The target is the Activator of Hsp90 ATPase homologue 1/2-like C-terminal domain-containing protein from Bacteroidota.

Target sequence: MSESMIINEKIAFKSNKKEVWNLLTDPGMTKKYMFGCAVLSDWNLGSSITWKGLTEGGDEIIYVKGRITEIIEGERVSFTMFDPNMGIEDKPENYINLTYTLEDSETGTILQLIQEGFEGVENAEKRYPSEEPIC

Starting nanobody, numbered sequentially along the chain: QVQLVESGGGLVQAGGSLRLSCAASGFTVSAFSPYWYRQAPGKEREWVAAIIRLLGLIEYADSVKGRFTISRDNAKNTVYLQMNSLKPEDTAVYYCYVNSNEEYWGQGTQVTVSA

Folding the sequences together gives this model.
Amino acid sequence: MSESMIINEKIAFKSNKKEVWNLLTDPGMTKKYMFGCAVLSDWNLGSSITWKGLTEGGDEIIYVKGRITEIIEGERVSFTMFDPNMGIEDKPENYINLTYTLEDSETGTILQLIQEGFEGVENAEKRYPSEEPIC
Amino acid sequence: QVQLVESGGGLVQAGGSLRLSCAASGFTVSAFSPYWYRQAPGKEREWVAAIIRLLGLIEYADSVKGRFTISRDNAKNTVYLQMNSLKPEDTAVYYCYVNSNEEYWGQGTQVTVSA
Repeated sequence: MSESMIINEKIAFKSNKKEVWNLLTDPGMTKKYMFGCAVLSDWNLGSSITWKGLTEGGDEIIYVKGRITEIIEGERVSFTMFDPNMGIEDKPENYINLTYTLEDSETGTILQLIQEGFEGVENAEKRYPSEEPIC
Repeated sequence: QVQLVESGGGLVQAGGSLRLSCAASGFTVSAFSPYWYRQAPGKEREWVAAIIRLLGLIEYADSVKGRFTISRDNAKNTVYLQMNSLKPEDTAVYYCYVNSNEEYWGQGTQVTVSA
């Protein structure tokens, strides 16, 4: 029996939770560290979420699309993720899930990242555990 | 089995530079967020730098920001720490670290910065 295909990471920030939440959810912030890629969402349960950037040729591209499946502002957000450029069918079985969870720590904020749902995705073994950056 | 092996430490005068390497085996380094930690004599181990792979975000401890650069070479399955403008307070054992299902630490490499 194979183990579950989950990527679980914790990252310590010296910033407070509000600042880390803004770093993750503000398109102007994500542009700064994600190679010009902006996260776009209304940040409500059921809202779309997209990660939009530019190709080398300067054309707009959507790197990732999905939907928000859980959100507690400033604390936690889960969303589905699909790369429309991978050449695989856009269907629910080919979406993975990413969860951000923020907790206070004595020195700042702990961000937990959980990626899961790889088992049903086409080419899962090639992607897990070497999943590429969002953008 | 997963292994992390650091190299590139040594003795250097203040103001000098060193590049540390962390060679990974048993896993693909691009699949995890690599960290550098350090531990000076008599002190607790402290975080220095990280690449948060999913986000493409690179973070540094305030004490090294602007002087140290973390990077990686996926073809060589290796993580680097370029250390410039070294100070005596940078003297420590430097450790490569990843956390996934389990914590993996390298054995460390000594960096000594003389006045």

All structures and binding outcomes here were predicted computationally, and none was measured in an experiment.

The first design combined A31V and S33K in CDR1 with L54G in CDR2, and predicted affinity decreased sharply. No reliable pose emerged. In the parent sequence, A31 had rested on target P129 and S130, S33 had hydrogen-bonded to target E9, and L54 had nestled among target L98, L113, Q115 and I134. Glycine removed that hydrophobic side chain, a plausible cost, though either CDR1 change could have contributed.

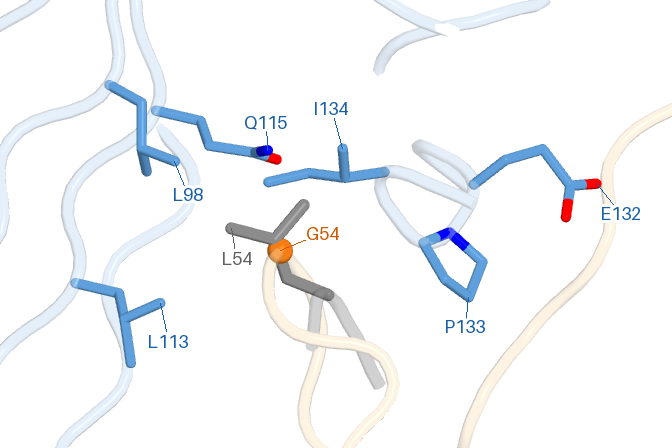
L54G near target L98, L113, Q115 and I134, with the old side chain gray, the new one orange and target residues blue. Only one of the repeated predictions is pictured each time, with dashes for its possible hydrogen bonds; some don't hold up in repeat predictions, and the text doesn't count them.

Y35G in CDR1 with S100T in CDR3 left predicted affinity about the same. Binder Y35 had hydrogen-bonded to the backbone of target K10, whereas glycine only grazed target F35. The threonine lost the serine's faint contact with target N8. The nanobody adopted a different pose, so this said little about whether the original arrangement could spare the tyrosine.

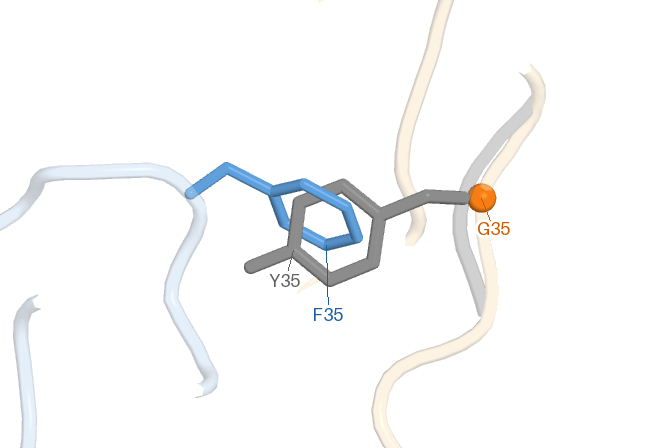
Y35G and target F35, with the old binder laid onto the new pose.

Pairing L54V with L57M, both in CDR2, also made no appreciable difference to predicted binding. Valine no longer reached target L113 but kept the other contacts, including a main-chain hydrogen bond with target I134. Methionine lay against target F13 and Y33, as leucine had, and extended to L23. Both sites seemed to accept some variety in aliphatic shape.

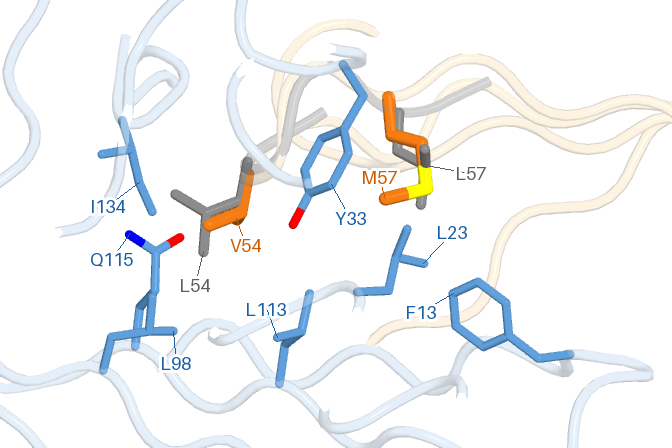
L54V and L57M with target F13, L23, Y33, L98, L113, Q115 and I134.

With L54I and the CDR3 change N99S, predicted affinity again held steady. Like valine, isoleucine gave up target L113 and retained L98, Q115 and I134, while residue 99 stayed marginal. New hydrogen bonds from binder S33 to target E131 and binder Y35 to target E9 brought no net benefit.

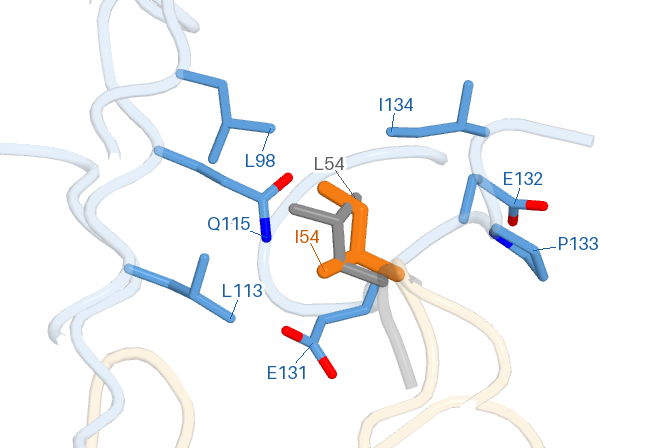
L54I beside target L98, L113, Q115 and I134.

L54I together with L57T was predicted to diminish binding severely, and no pose could be assigned with confidence. Since L54I had just been tolerated, suspicion fell on the threonine. It was shorter and more polar than leucine, and perhaps a poor partner for the rings of target F13 and Y33.

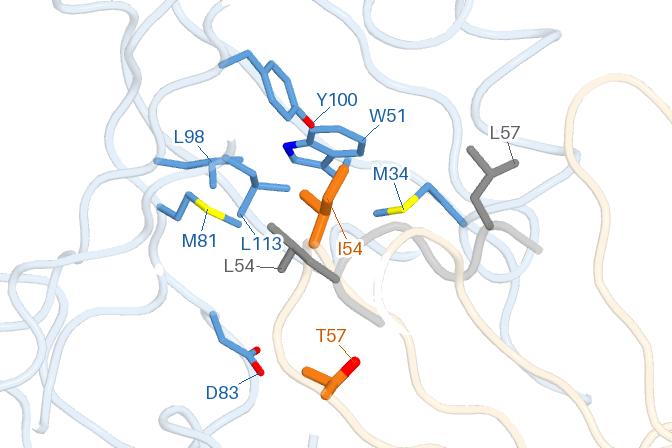
L54I and L57T with target residues including M34, M81, L98 and Y100.

Predicted affinity fell steeply when I52V, R53K and L57G were introduced into CDR2. The complex had no dependable pose. Previously, I52 had leaned on target I11, R53 had hydrogen-bonded to target Q115, and L57 had covered target F13 and Y33. All three side chains became smaller, so the loop may have lost several supports at once.

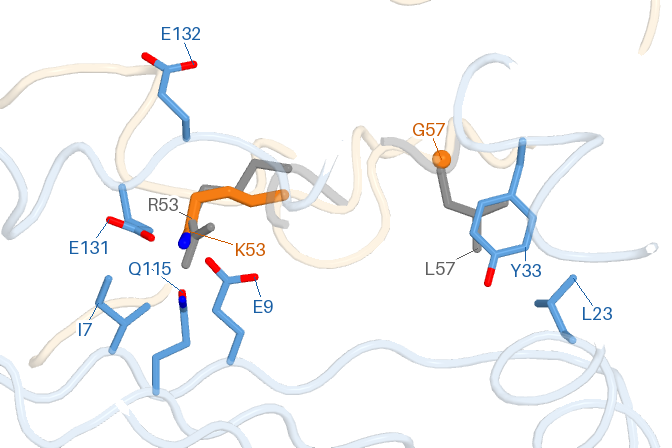
R53K and L57G near target L23, Y33, Q115 and E131, with the variant laid onto the earlier design's pose.

The next design carried R53V, L54R and L55I, and predicted affinity increased. The arginine in effect moved one position along CDR2. From there it took over the hydrogen bond to target Q115, formed a salt bridge with target E131 and bonded to the backbone of E132, while preserving the main-chain bond with I134. Arginine's aliphatic stem and charged tip seemed suited to a site where hydrophobic residues met an acidic loop. Binder V53 settled against target E131, and I55 kept target M34 and Y100 but lost L24. The three changes, whose contributions could not be separated, were carried forward in a new parent sequence.

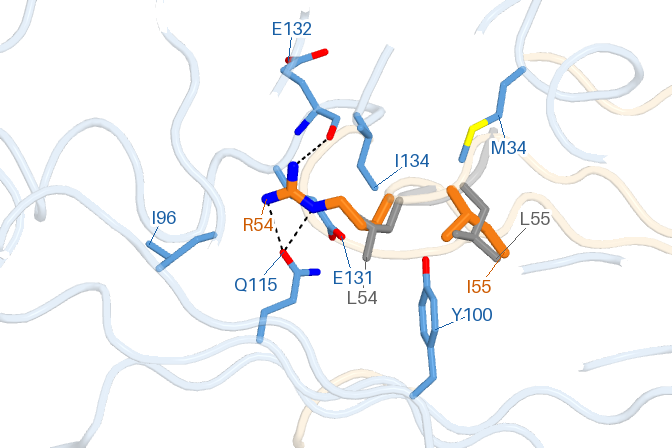
L54R and L55I with target M34, Y100, Q115, E131, E132 and I134.

I52V with I55Y was predicted to diminish binding greatly, leaving no credible pose. Binder I52 had contacted target I11, and I55 had fitted against target M34 and Y100. A bulky ring with a hydroxyl may not have suited that hydrophobic site. However, I52V had now appeared in two designs that lost their pose, so it remained suspect too.

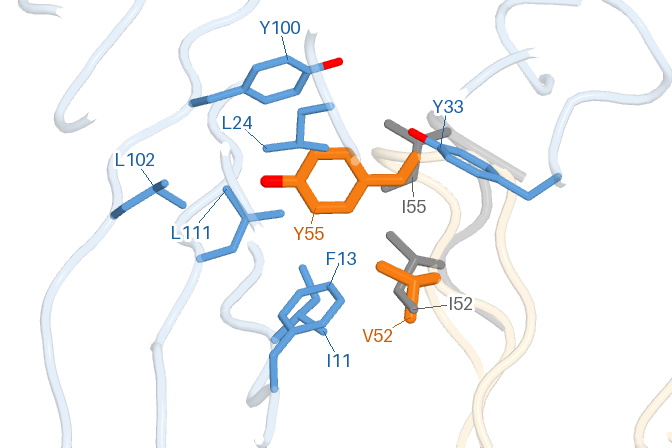
I55Y and I52V near target I11, L24, Y33 and Y100, with the variant laid onto the earlier design's pose.

Predicted binding was essentially unchanged by S30F in CDR1 and L57M. Serine had only brushed target E131, and phenylalanine found no stable partner, suggesting that position 30 lay outside the useful interface. Methionine once more stood in for leucine against target F13 and Y33.

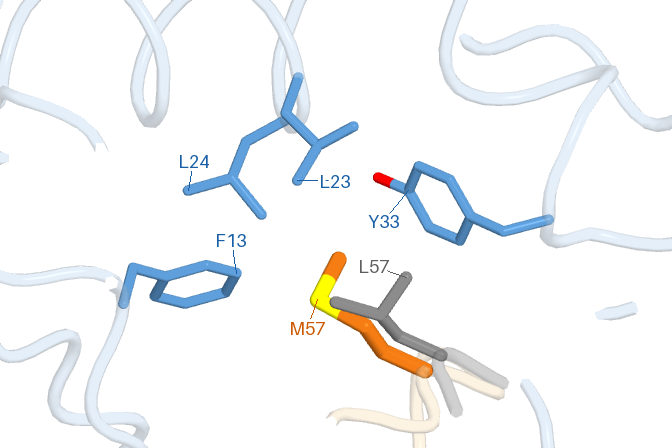
L57M beside target F13, L23, L24 and Y33.

Two CDR3 changes, N99Q and N101G, were predicted to boost binding. The local contacts did not explain this: glutamine scarcely reached target N8, and glycine traded backbone bonds with target I6 and N8 for a light touch on Y128 and P129. Elsewhere, binder A31 gained a main-chain bond with target E131, and binder S33 also bonded to E131, although some other contacts lapsed. The altered CDR3 may have let the nanobody settle differently against this loop. Both changes entered the parent sequence.

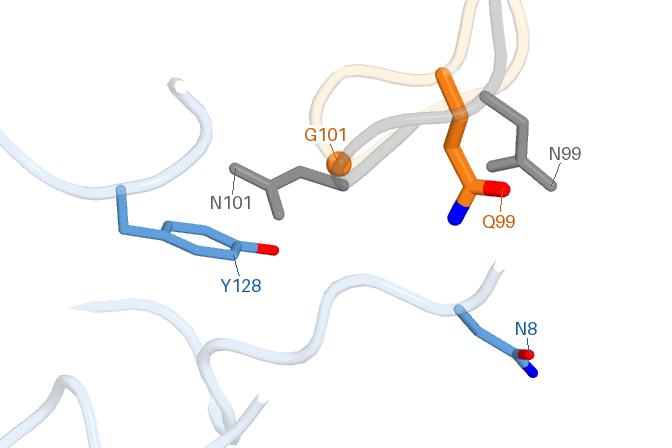
N101G and N99Q near target N8 and Y128, with the old binder laid onto the new pose.

A50S and L57K, both in CDR2, brought a large decrease in predicted affinity and no trustworthy pose. Alanine had been only just in contact with target I11, whereas leucine had lain against target F13 and Y33. Placing a charge on that aromatic patch seemed the likelier problem, although the serine was not tested alone.

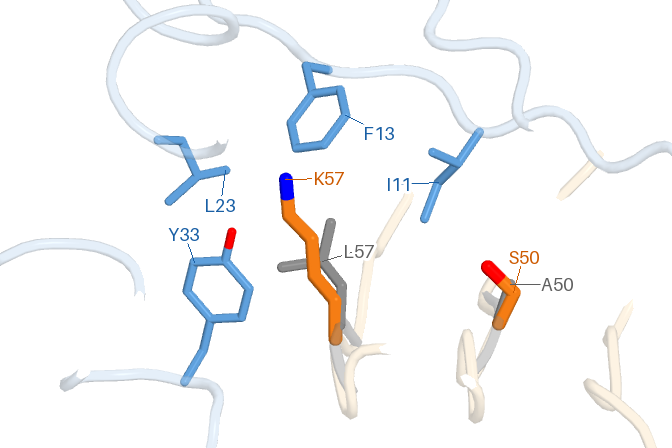
L57K and A50S near target I11, F13, L23 and Y33, with the variant laid onto the earlier design's pose.

F32Y in CDR1 with G101A in CDR3 was predicted to diminish binding. Tyrosine sat against target P129 and S130 just as phenylalanine had, and alanine kept a slight contact with P129 while losing Y128. These small differences offered no clear explanation. The extra hydroxyl or the loss of glycine's flexibility could have been responsible.

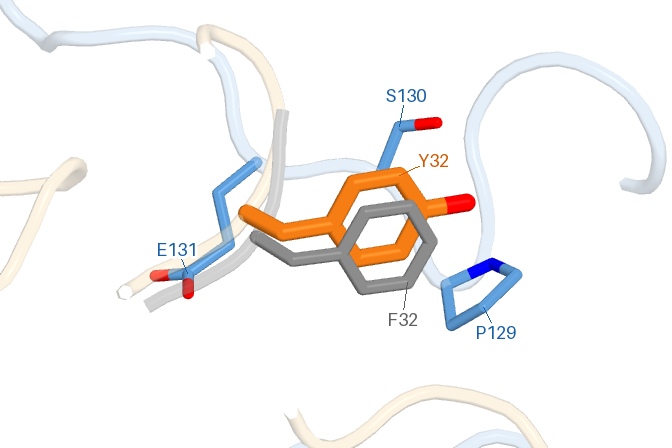
F32Y beside target P129, S130 and E131.

Predicted affinity dropped markedly with S33V, R54Y and S100V. The pose shifted, and neither valine held a lasting contact. Binder S33 had hydrogen-bonded to target E9 and E131, which valine's side chain could not do. The tyrosine moved to a hydrophobic patch including target I11, L24, Y33 and M34, abandoning the arginine's bonds to Q115 and the E131–I134 stretch. The new packing apparently could not replace the lost polar contacts.

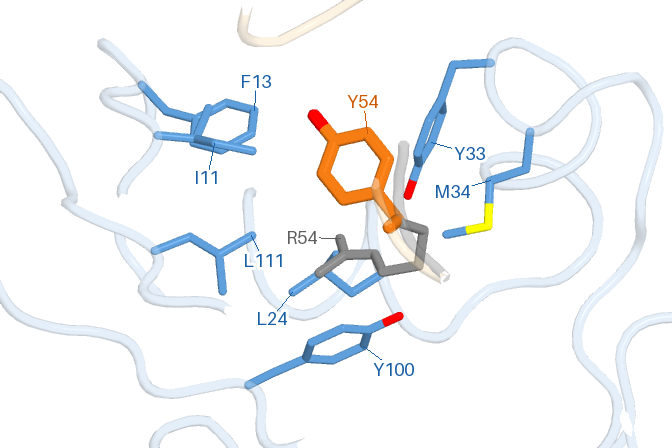
R54Y among target I11, L24, Y33, M34 and Y100, with the old binder laid onto the new pose.

Changing the tip of CDR2 with V53I, R54I and I55F was predicted to diminish binding drastically. No convincing pose remained. Binder V53 had contacted target E131 and P133, and I55 had contacted target Y100 and L113. Isoleucine at 54 had been tolerated among different neighbors, but here it removed the arginine's side-chain hydrogen bonds while the residues on both sides grew larger.

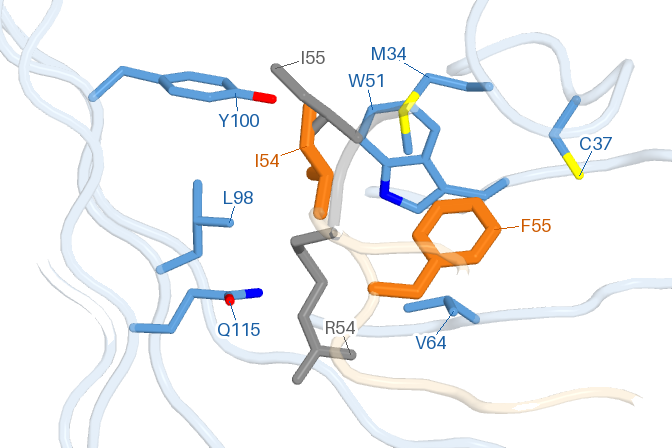
R54I and I55F with target residues including M34, L98, Y100 and Q115.

Predicted affinity increased with A31G in CDR1 and L57V in CDR2. Glycine gave up packing against target S130 but kept the main-chain bond with E131, and valine still met target F13 and Y33. CDR3 engaged more closely: binder Q99 lay against target E9, G101 formed a main-chain bond with target P129, and E102 rested on the same proline, which binder F32 released. The smaller residues may have allowed a closer approach, though neither could be credited alone. Both were kept in the parent sequence.

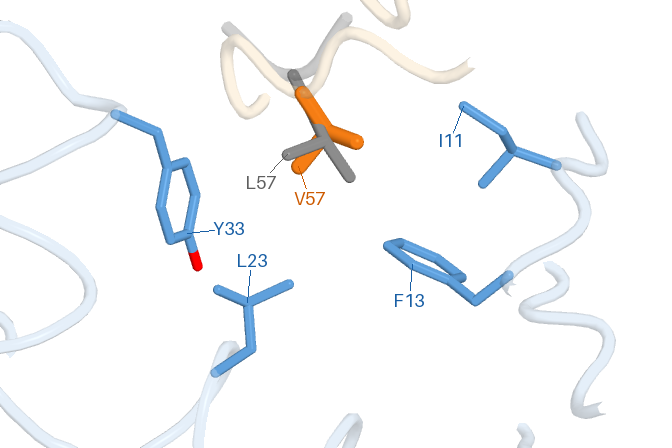
L57V beside target I11, F13, L23 and Y33.

V53R, I55L and Q99N together caused a steep decrease in predicted affinity, with no well-defined pose. Each restored a starting residue, but in altered surroundings. Arginine replaced the compact valine against target E131 and P133 and now stood beside binder R54, possibly crowding or repelling it. Leucine reshaped the side chain facing target Y100 and L113, and asparagine may have been too short for glutamine's bond to the backbone of target N8.

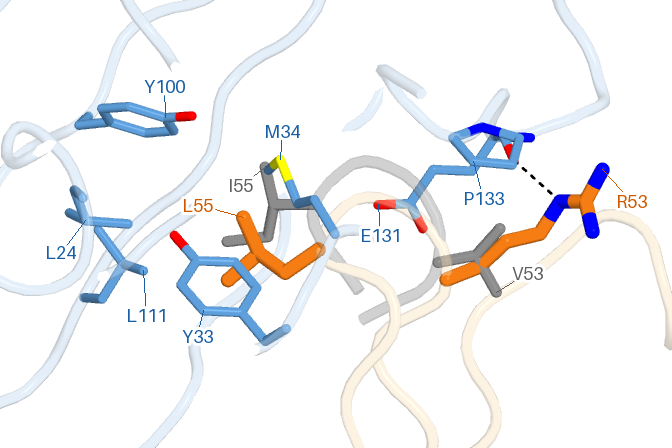
I55L and V53R near target L24, M34, Y100, E131 and P133.

The CDR1 pair S30Q and Y35M was predicted to diminish binding. Glutamine made no persistent contact, and methionine lost the tyrosine's hydrogen bond to the backbone of target K10. The CDR3 bonds to target N8 and P129 disappeared as well. Because position 30 had tolerated phenylalanine, the tyrosine seemed the likelier loss, at least in this pose. The earlier, neutral Y35G design had docked differently.

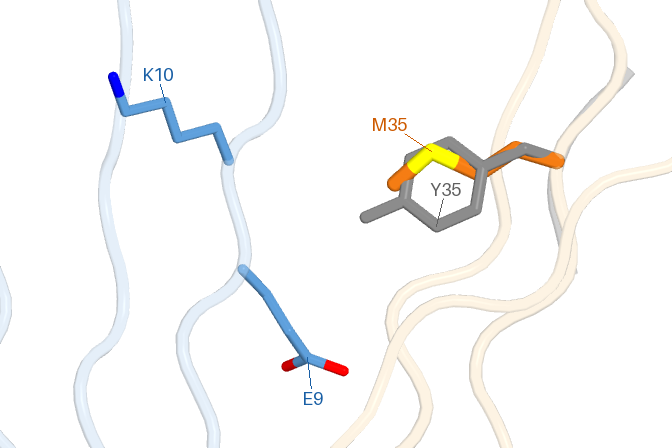
Y35M beside target E9 and K10.

With R54M and I55F, predicted affinity decreased sharply and the pose became uncertain. Methionine could mimic the arginine's stem but not its side-chain bonds to target Q115 and the E132 backbone. Phenylalanine also put a ring where isoleucine had fitted against target Y100 and L113. Either change could have accounted for the result.

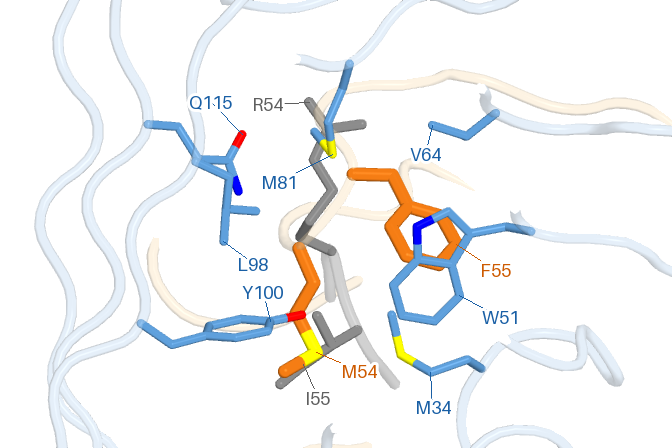
R54M and I55F with target residues including M34, M81, L98, Y100 and Q115.

The best design overall carried A31G, R53V, L54R, L55I, L57V, N99Q and N101G. Its predicted affinity was far higher than that of the starting nanobody, although the modelled interface was only moderately confident.

Final sequence: QVQLVESGGGLVQAGGSLRLSCAASGFTVSGFSPYWYRQAPGKEREWVAAIIVRIGVIEYADSVKGRFTISRDNAKNTVYLQMNSLKPEDTAVYYCYVQSGEEYWGQGTQVTVSA

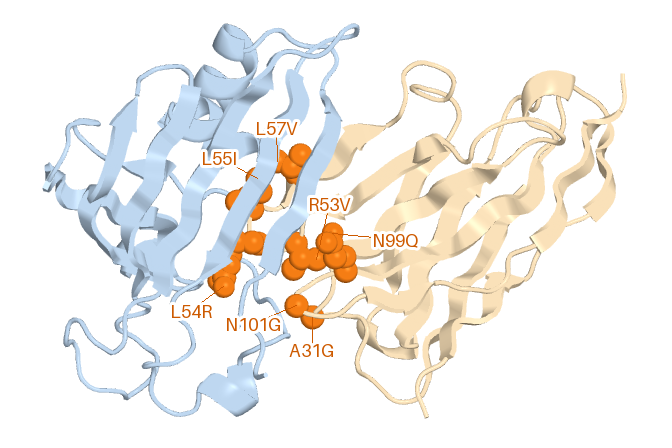
The whole final complex, with the target pale blue, the binder pale orange and side chains that differ from the start as orange spheres.

The predictions favored an interface centered on CDR2, with aliphatic side chains around one arginine. Binder I52 covered target E9, I11 and L113, V53 met target E131 and P133, and I55 fitted against target Y100 and L113. Binder R54 lay along target M81 and I134 and hydrogen-bonded to Q115 and the loop backbone, though its earlier salt bridge did not persist. Position 57 accepted valine, leucine or methionine against target F13 and Y33.

Around that core, the predictions favored hydrogen bonds to the target's N-terminal strand: binder S33 to E9, Y35 to the K10 backbone and Q99 to the N8 backbone. Glycines at binder 31 and 101 accompanied main-chain bonds to target E131 and P129. The unchanged binder W47, E59 and D62 extended the interface along target I11 to K14, with D62 forming a salt bridge to K14.

Predicted binding was poorer in designs with an aromatic residue at binder 54 or 55, valine at 52, glycine, threonine or lysine at 57, valine or lysine at 33, or no arginine at either 53 or 54 once R54 was established. The predictions favored avoiding these, with the caution that every one was tried alongside other changes.